How a small helical binder meets one face of NADH-quinone oxidoreductase subunit C

The surface to be covered is a mixed one: a helix rich in large nonpolar side chains, the edge of a strand region, and a loop that carries charge. It belongs to NADH-quinone oxidoreductase subunit C from Candidatus Fraserbacteria, possibly one domain of it, a protein of the respiratory chain that passes electrons from NADH to quinone.

Target sequence: MGNAEHIQQAITRIRERYPEAIISEETIKSGQAMLVVKKEALLHVLSLAKEELRFNVLYDLTAADHLEKEPYFHVIYLLHSHEQLVKLFIKVKVDRENPLLPSATRLWPMANWFEREVYDFYGIRFEGHPNLKRILLPDEWIGYPLRKDYPLTEEPVQFKGIMADKLPSEVIPKQHE

The binder is a minibinder of 63 residues, and its second and third helices, with the loops beside them, make the contacts.

Starting binder sequence: MSEEEEFEEAAEEIIEEYEETGDVEALYEKFSELMERYEDGSISIRKLIFKFMRILRAILRAL

In silico complex, binder last:
Amino acid sequence: MGNAEHIQQAITRIRERYPEAIISEETIKSGQAMLVVKKEALLHVLSLAKEELRFNVLYDLTAADHLEKEPYFHVIYLLHSHEQLVKLFIKVKVDRENPLLPSATRLWPMANWFEREVYDFYGIRFEGHPNLKRILLPDEWIGYPLRKDYPLTEEPVQFKGIMADKLPSEVIPKQHE
Amino acid sequence: MSEEEEFEEAAEEIIEEYEETGDVEALYEKFSELMERYEDGSISIRKLIFKFMRILRAILRAL
């Protein structure tokens, strides 16, 4: 209730500072707001959210392959302001053929680990990341297993042990229990 | 003490401190610092990092 006012204030502040950054506003199934932003404005919007709008916590960064609908990955930044007890979701679409986004590690150090996880499974690169390497898959692994055009072959045994809770059918946002 | 044991002990202390204080920003910051110290660890360290990332995500989502 007061949370809805804080989110509307945040959206208003973003529109005032960067009038063309927001492509659309969506309401997700949980009832929370998601802002779809232009790739070119992403780091500006994230910086404003962290530095002025009190979103000090990036608690998740997820990706989804929408191959059947459009040639884009959808990347979602899940932000939290504990001071205001609100959550804000920021989505950006990135070209599937050359997926490159700016790194958020300068804003939230935890983005280091989230970005490596997304890189590992989707091959999305984050410009400015200090150490972008595979983190969950073996170093010798070929390809990106959460892409929808990844071959539907039997997974290696060690892969099954690592990814038991991240099956391909659970791609869009990682809301694991 | 092994790196795995050092990581687990430090991570558990951060969680215990959070349970006593309720200080969410300290929880987040201390986990960030801990994980940076073990950035290029072995596969077993990377599995522990992932485990505690999931715990942290669950705590923060519940707020």

On the target, the helix offers P109, M110, W113 and F114 as nonpolar ground, with R116 and E117 as charges. The strands add V57, L58, Y59, D60, H80 and K87, and the loops add N56, H82, N131, I135, L136 and D139. In the starting design, the binder's M35, I49, M53 and L56 lie against the nonpolar helix, R57 and R61 pair with D60, and R46 pairs with D139. Structures and effects alike are computed, not measured: each effect below rests on how a structure prediction model scores the interface. Each mutant is compared with the parent, the best design so far.

1. What does S to A at position 32, on the binder's helix 2, do to the starting design? The mutant is predicted to bind about as well as the parent, which stays unchanged. The old S32 packs against the target's M110; the new A32 reaches both M110 and P109. Alanine is small and nonpolar, so it probably suits these neighbors, and the serine had no hydrogen bond to the target to lose.

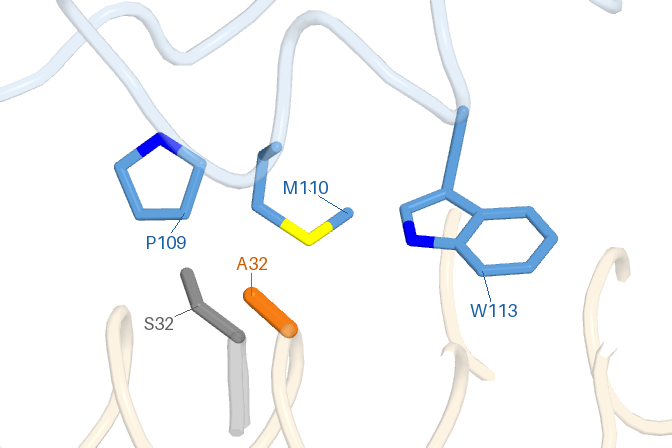
Close-up of S to A at position 32, with the old side chain in gray, the new one in orange and the target's P109, M110 and W113 in blue. Here and below, any dashes link polar atoms that lie close in one sampled model; the text goes by what most predictions agree on, which may be fewer bonds.

2. On helix 3, how does the parent respond to R to H at position 61? By the model, the mutant is neither more nor less likely to bind, and R61 stays. The arginine rests on the target's Y59 and forms a salt bridge with D60. Histidine keeps the contact with Y59, hydrogen-bonds to D60, and its backbone hydrogen-bonds to K87. A polar link to D60 survives, which may be why so little changes.

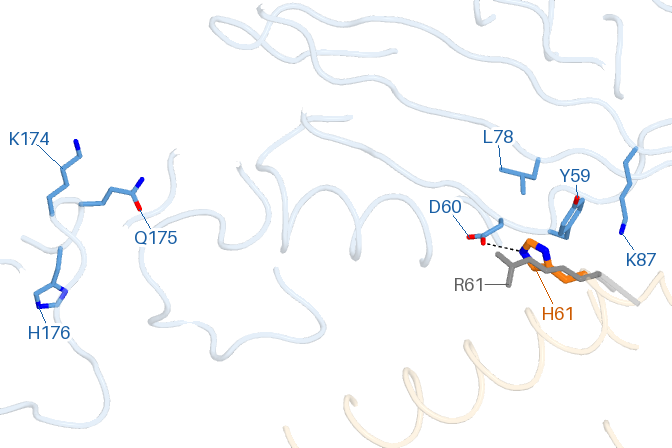
Close-up of R to H at position 61, with the target's Y59, D60, L78, K87, K174, Q175 and H176.

3. What follows from Y to S at position 28, in the middle of the binder's helix 2? This change is predicted to strengthen binding, and the mutant becomes the parent. Y28 packs against the target's V57, L58 and M110 and hydrogen-bonds to the backbone of L58, whereas S28 has only a light contact with M110. Nearby, the binder's V24 now packs on V57, and S32 trades M110 for P109, including a hydrogen bond to its backbone. Direct contacts are lost, so position 28 itself does not explain the gain; perhaps the smaller side chain lets its neighbors settle better.

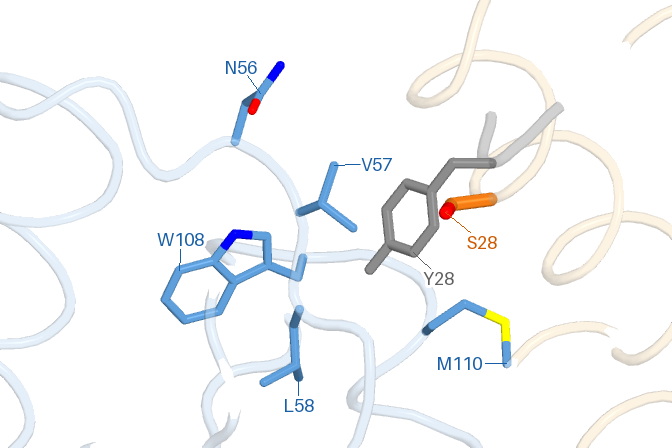
Close-up of Y to S at position 28, with the target's N56, V57, L58, W108 and M110.

4. Position 25 is also on helix 2, beside the target's N56. What does E to I do there? The mutant is a much poorer predicted binder, and E25 is kept. Both side chains pack on N56, but isoleucine brings no charge or polar group to that polar residue, a likely part of the problem. Elsewhere, the binder's V24 loses V57 and its E39 loses a salt bridge with the target's R116.

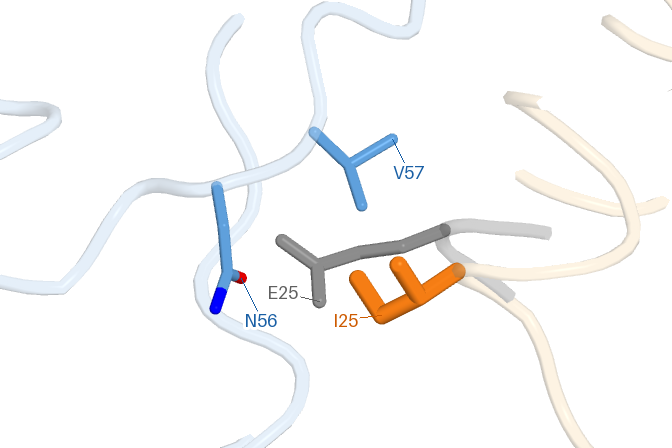
Close-up of E to I at position 25, with the target's N56 and V57.

5. And if the same glutamate goes from E to L at position 25? Affinity is expected to fall sharply, so the parent stands. The leucine only grazes the target's N56, where the glutamate packs. The binder's I49 gains W113, but V24 loses V57, S32 loses a hydrogen bond to W113, and E36 loses its packing there. Leucine, like isoleucine, is nonpolar, and the shared loss of polar character is a reasonable inference for the shared result.

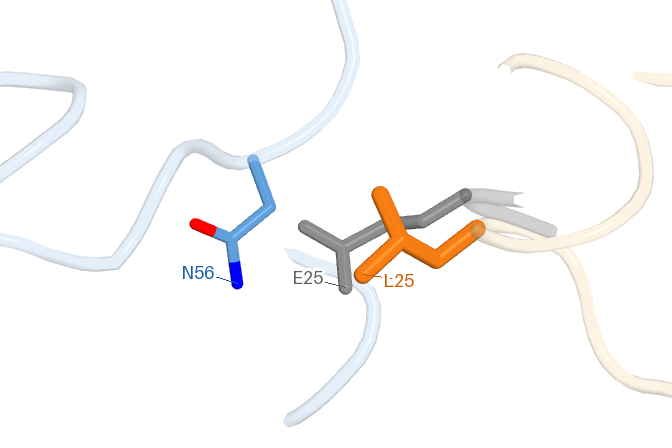
Close-up of E to L at position 25, with the target's N56.

6. R46 sits on helix 3, facing the target's charged loop. What does R to M at position 46 do? It is predicted to weaken binding severely, and R46 remains. In the parent, this arginine packs on the target's I135, hydrogen-bonds to the backbone of L137 and forms a salt bridge with D139. M46 has just faint contact with R116 and I135, and the whole pose shifts. Methionine has no charge with which to answer D139, which probably matters here.

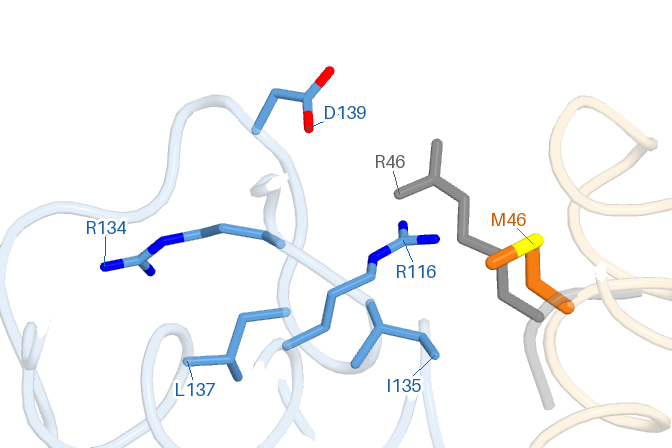
Close-up of R to M at position 46, with the target's R116, R134, I135, L137 and D139.

7. The parent now carries S28. What does S to A at position 32 do in this setting? The mutant is more likely to bind, by the model, and A32 joins S28 in the new parent. S32 packs on the target's P109 and hydrogen-bonds to its backbone and to W113; A32 gives up those bonds and packs on P109 and M110. The binder's I49 gains W113, while E36 loses W113 and E39 loses its salt bridge with R116. A small nonpolar side chain plausibly suits this nonpolar patch, yet the same change made no difference beside Y28, so the setting counts, and the contacts do not show why.

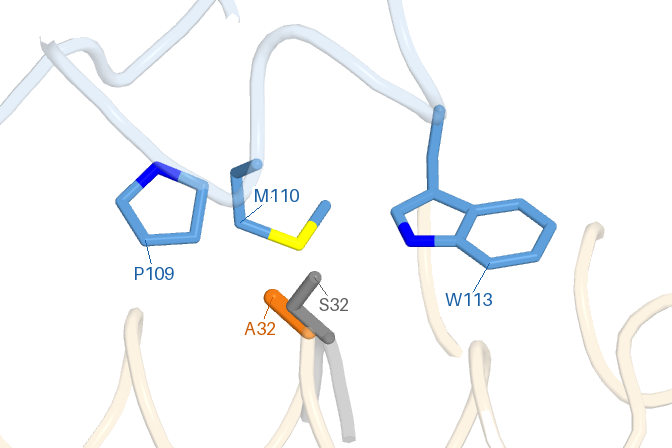
Close-up of S to A at position 32, with the target's P109, M110 and W113.

8. Does E to I at position 25 fare the same on this parent? It does: the mutant is again a far poorer predicted binder, and E25 stays. Here the isoleucine still packs on the target's N56, and no other contact is seen to change. With the packing intact, the missing charge and polarity are the likeliest cause, though the contacts alone do not prove it.

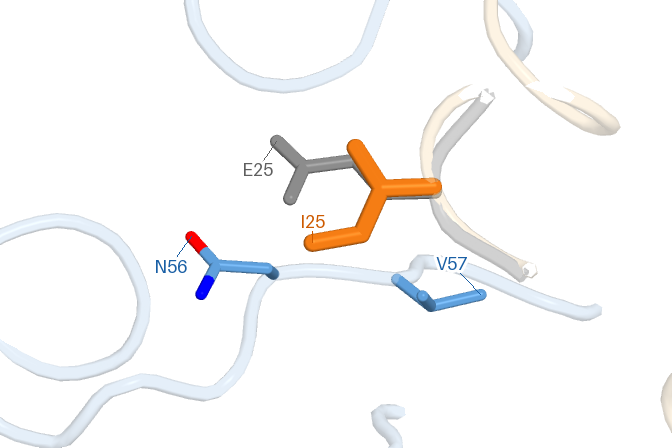
Close-up of E to I at position 25, with the target's N56 and V57.

9. Two changes arrive together: V to H at position 24 on helix 2, and R to V at position 57 on helix 3. What is their joint effect? The pair is predicted to diminish binding, and neither is carried forward. V24 packs on the target's V57 and H82; H24 packs on H80 and H82 and hydrogen-bonds to H82. R57 packs on D60 and F114 and forms salt bridges with D60 and E117; V57 of the binder keeps the packing, but valine is uncharged and the salt bridges go. The binder's R54 picks up E117, and the backbone of R61 bonds to K87. Since the changes came as a pair, neither can be singled out for blame.

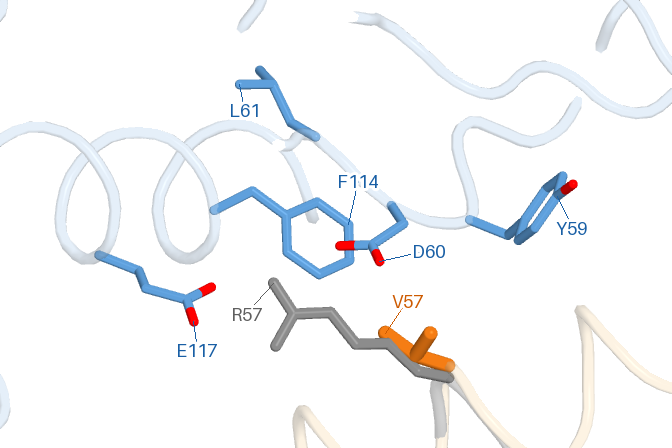
Close-up of R to V at position 57, one of the two changes, with the target's Y59, D60, L61, F114 and E117.

10. Near the end of helix 3, what does L to V at position 60 bring? The mutant is a better predicted binder and becomes the parent, now with S28, A32 and V60. L60 packs on the target's V57 and Y59; V60 packs on Y59 and H80, and its backbone hydrogen-bonds to K87. Around it, the binder's E25 gains V57 and R54 gains a salt bridge with E117, while V24 loses V57, I49 loses I135 and R57 loses F114. Valine is smaller but still nonpolar, so it can plausibly keep a good contact with Y59; how the other gains and losses balance is unclear.

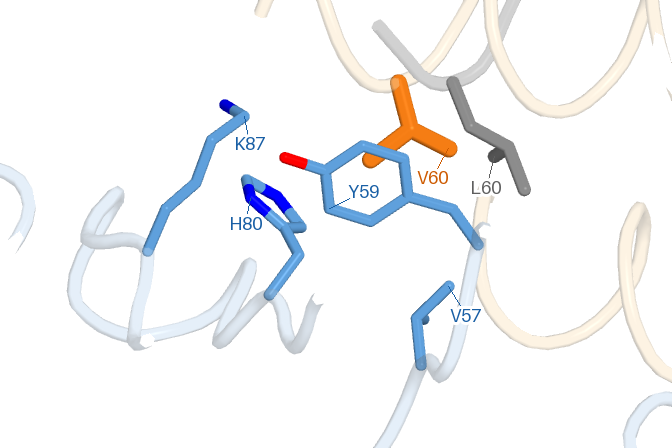
Close-up of L to V at position 60, with the target's V57, Y59, H80 and K87.

11. What happens with A to W at position 32, where the binder meets the target's P109 and M110? Binding is predicted to collapse, and A32 stays. The alanine packs on both of those residues; for the tryptophan mutant, the model settles on no reliable placement at all, so there are no new contacts to read. Tryptophan is vastly larger than alanine or serine, and the likely trouble is lack of room.

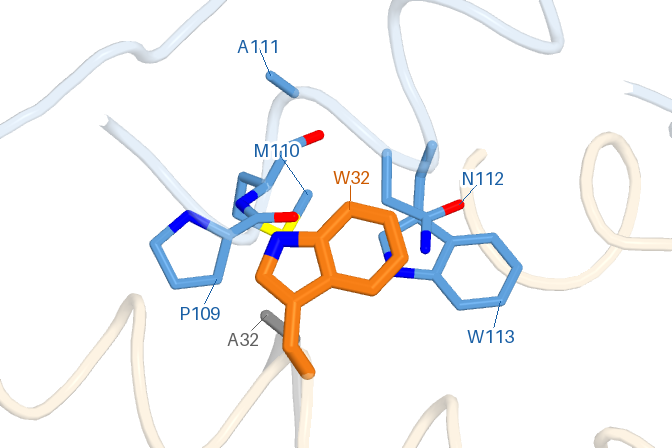
Close-up of A to W at position 32, the mutant laid onto the earlier design's pose, with the target's P109, M110, A111, N112 and W113.

12. How does the parent take R to M at position 57? No real difference is predicted in binding, and R57 is retained. The arginine packs on the target's Y59 and D60 and pairs with D60 in a salt bridge; methionine keeps the packing and drops the salt bridge. Elsewhere, the backbone of the binder's E39 bonds to R116, and D40 hydrogen-bonds to N131. A long, flexible side chain may be enough to hold this spot, with the lost charge offset or of little weight.

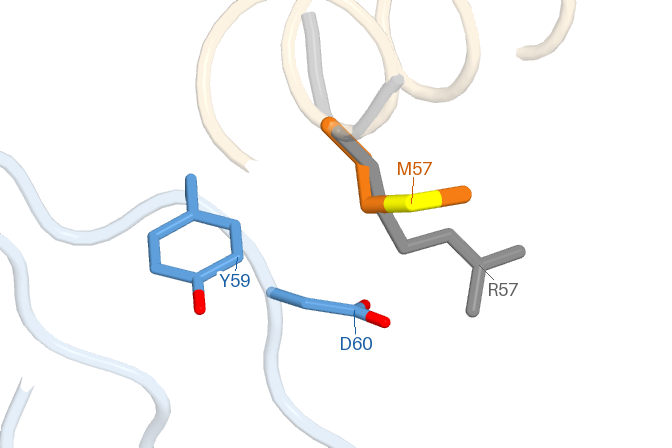
Close-up of R to M at position 57, with the target's Y59 and D60.

13. What is the effect of R to N at position 61? Affinity is expected to stay about level, and the parent does not change. In this parent R61 has only a loose hold on the target's Y59 and K87, and N61 has the same. The binder's E25 loses its packing on V57. With so little contact at stake, a shorter polar side chain would be expected to cost little.

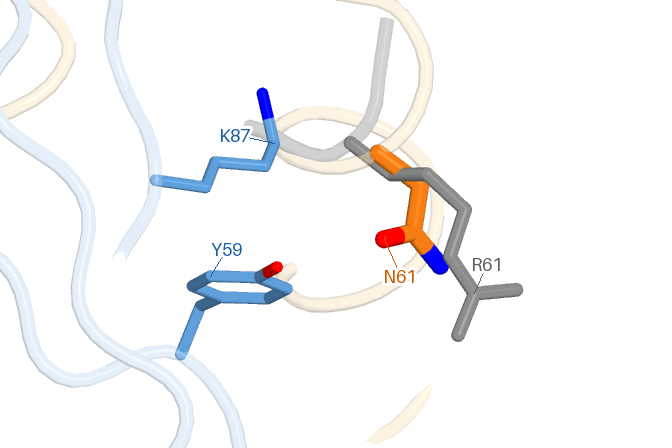
Close-up of R to N at position 61, with the target's Y59 and K87.

14. Consider position 57 once more, this time with R to F. The mutant is much less likely to bind, by the model, and R57 stays. F57 packs on the target's Y59 but loses D60 altogether, and the pose shifts. The binder's V24 gains V57 and Y59 and E36 gains W113, but E25 loses V57, M35 loses M110 and R46 loses its salt bridge with D139. Methionine also lacks charge and did no harm, so the bulky, rigid aromatic ring is the likelier culprit.

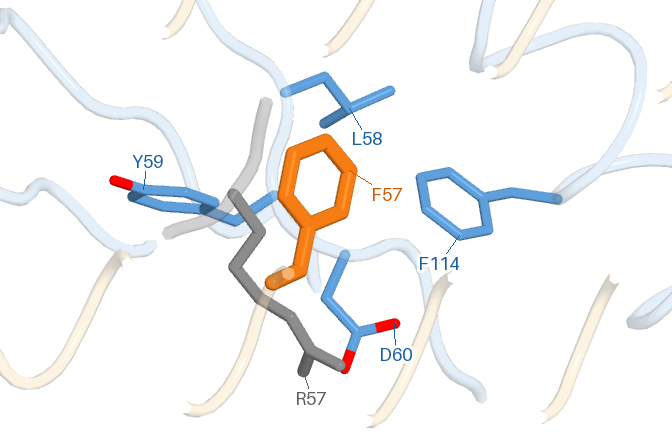
Close-up of R to F at position 57, with the target's L58, Y59, D60 and F114.

15. Another pair, both on helix 3: I to M at position 43 and R to N at position 54. Where does it lead? Together the changes are predicted to boost binding, and both enter the new parent. Residue 43 brushes the target's L136 before and after. R54 has a salt bridge with E117, while N54 has no lasting contact with the target. The backbone of the binder's E39 gains a bond to R116 and R57 gains F114, while E25 loses V57. The contacts do not account for the gain, and nothing separates the two contributions.

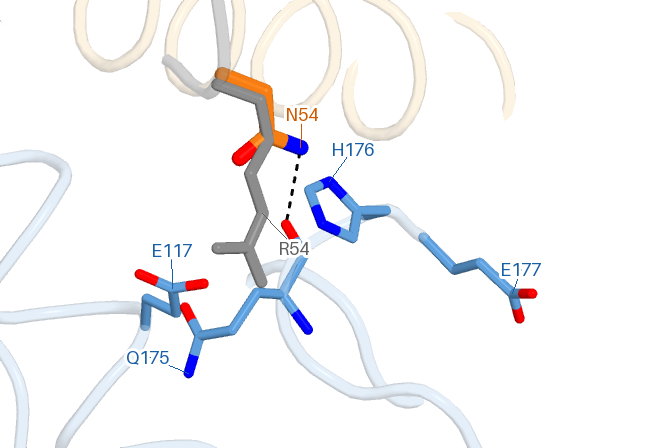
Close-up of R to N at position 54, one of the two changes, with the target's E117, Q175, H176 and E177.

16. What does R to V at position 61 do to this parent? Predicted binding barely moves, and R61 is kept. The arginine's salt bridge with the target's D60 disappears, and V61 packs on Y59 instead. One plausible reading is that a nonpolar contact with the tyrosine makes up for the lost charge pair.

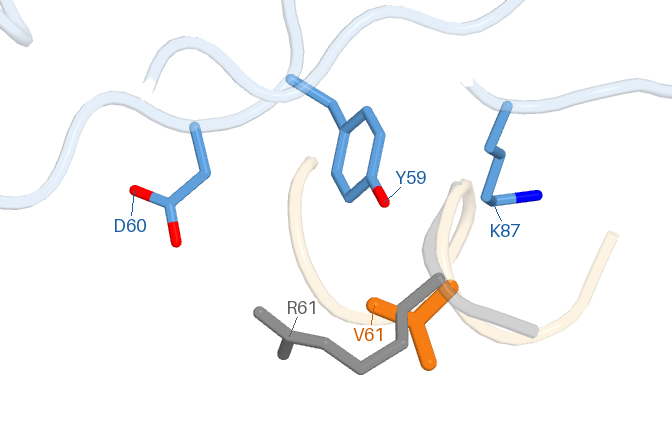
Close-up of R to V at position 61, with the target's Y59, D60 and K87.

17. In the loop between helices 2 and 3, what follows from E to G at position 39? The mutant is expected to have much the same affinity, so the parent remains. E39 packs on the target's W113, and its backbone hydrogen-bonds to R116. G39 loses the packing and keeps the backbone bond, while the binder's neighboring D40 forms a salt bridge with R116. A backbone bond does not need a side chain, which may help explain the small effect.

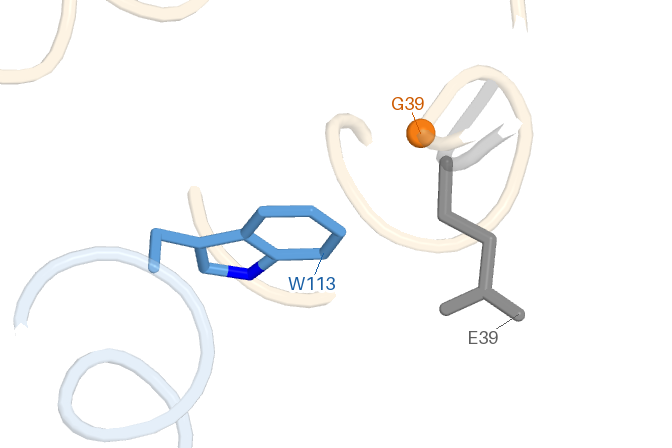
Close-up of E to G at position 39, the old binder laid onto the new pose, with the target's W113.

18. Now two changes on helix 2: E to I at position 25 and M to I at position 35. What do they do together? The mutant is predicted to bind far more weakly, and both are dropped. In the parent, E25 packs on and hydrogen-bonds to the target's N56, and M35 packs on M110 and W113. The mutant yields no trustworthy arrangement to compare. E to I at position 25 was already very costly alone, so it may account for much of this; what the change at 35 adds cannot be told.

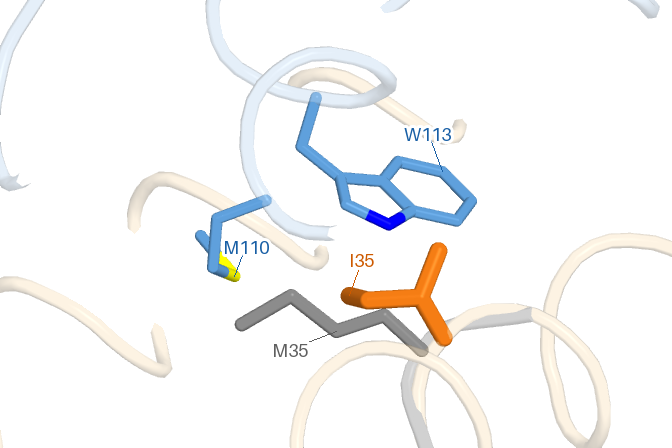
Close-up of M to I at position 35, one of the two changes, the mutant laid onto the earlier design's pose, with the target's M110 and W113.

19. Finally, what becomes of E to D at position 39 in the loop combined with F to V at position 50 on helix 3? As a predicted binder the mutant roughly equals the parent, and neither change is kept. E39 gives up its packing on the target's W113 and its backbone bond to R116; D39 forms a salt bridge with R116. F50 packs on L136, and V50 packs on L136 and I135. The binder's A32 and E36 gain W113, but R46 comes close to the like-charged R116. Both side chains at 50 are nonpolar, which fits the kept contact, though two opposing effects could also cancel.

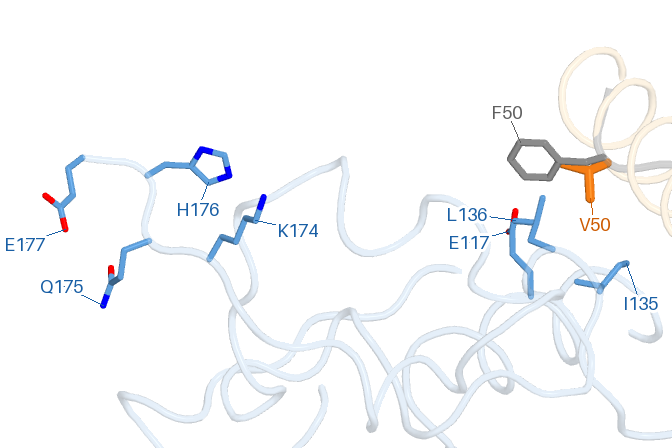
Close-up of F to V at position 50, one of the two changes, with the target's E117, I135, L136, K174, Q175, H176 and E177.

The best design is therefore the parent of that last mutant. It differs from the start by Y to S at 28, S to A at 32, I to M at 43, R to N at 54 and L to V at 60, and it is a far better predicted binder than the starting design.

Final binder sequence: MSEEEEFEEAAEEIIEEYEETGDVEALSEKFAELMERYEDGSMSIRKLIFKFMNILRAIVRAL

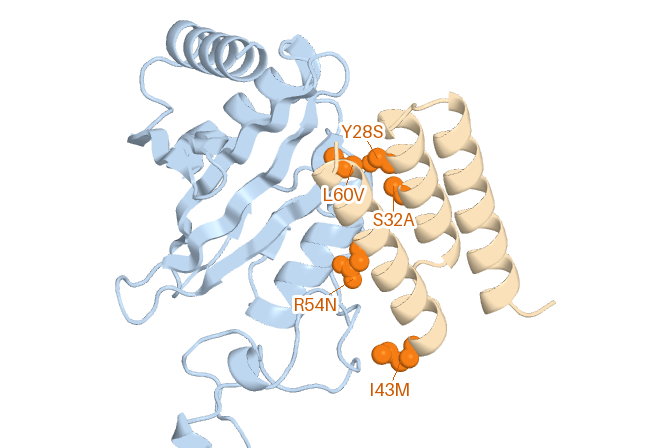
The whole final complex, with the target in pale blue, the binder in pale orange and the side chains that differ from the start shown as orange spheres.

What does this target want from a binder? Against its nonpolar helix, the final model sets M35, I49, M53 and L56 on M110, W113 and F114, so nonpolar side chains are the natural choice, though none of these four was tested alone. At 32, facing P109 and M110, the predictions favor something small: alanine does at least as well as serine, and tryptophan is to be avoided. At 28, serine is favored over tyrosine, even though it touches less.

Polar and charged spots deserve equal care. Beside N56, the predictions strongly favor glutamate at 25 over isoleucine or leucine. Facing D139, they favor arginine at 46 over methionine. At 57, near D60, arginine or methionine serves and phenylalanine does not; valine was tried only alongside another change, so its verdict stays open.

Near Y59, valine is favored over leucine at 60, while 61 tolerates arginine, histidine, asparagine or valine. The loop position 39 accepts glycine, and apparently aspartate, though that came with valine at 50. The gain from methionine at 43 and asparagine at 54 belongs to the pair. The broader lesson is that more contacts do not always mean better predicted binding: matching size and polarity to each patch is the safer guide, and a change is worth retrying when its neighbors change.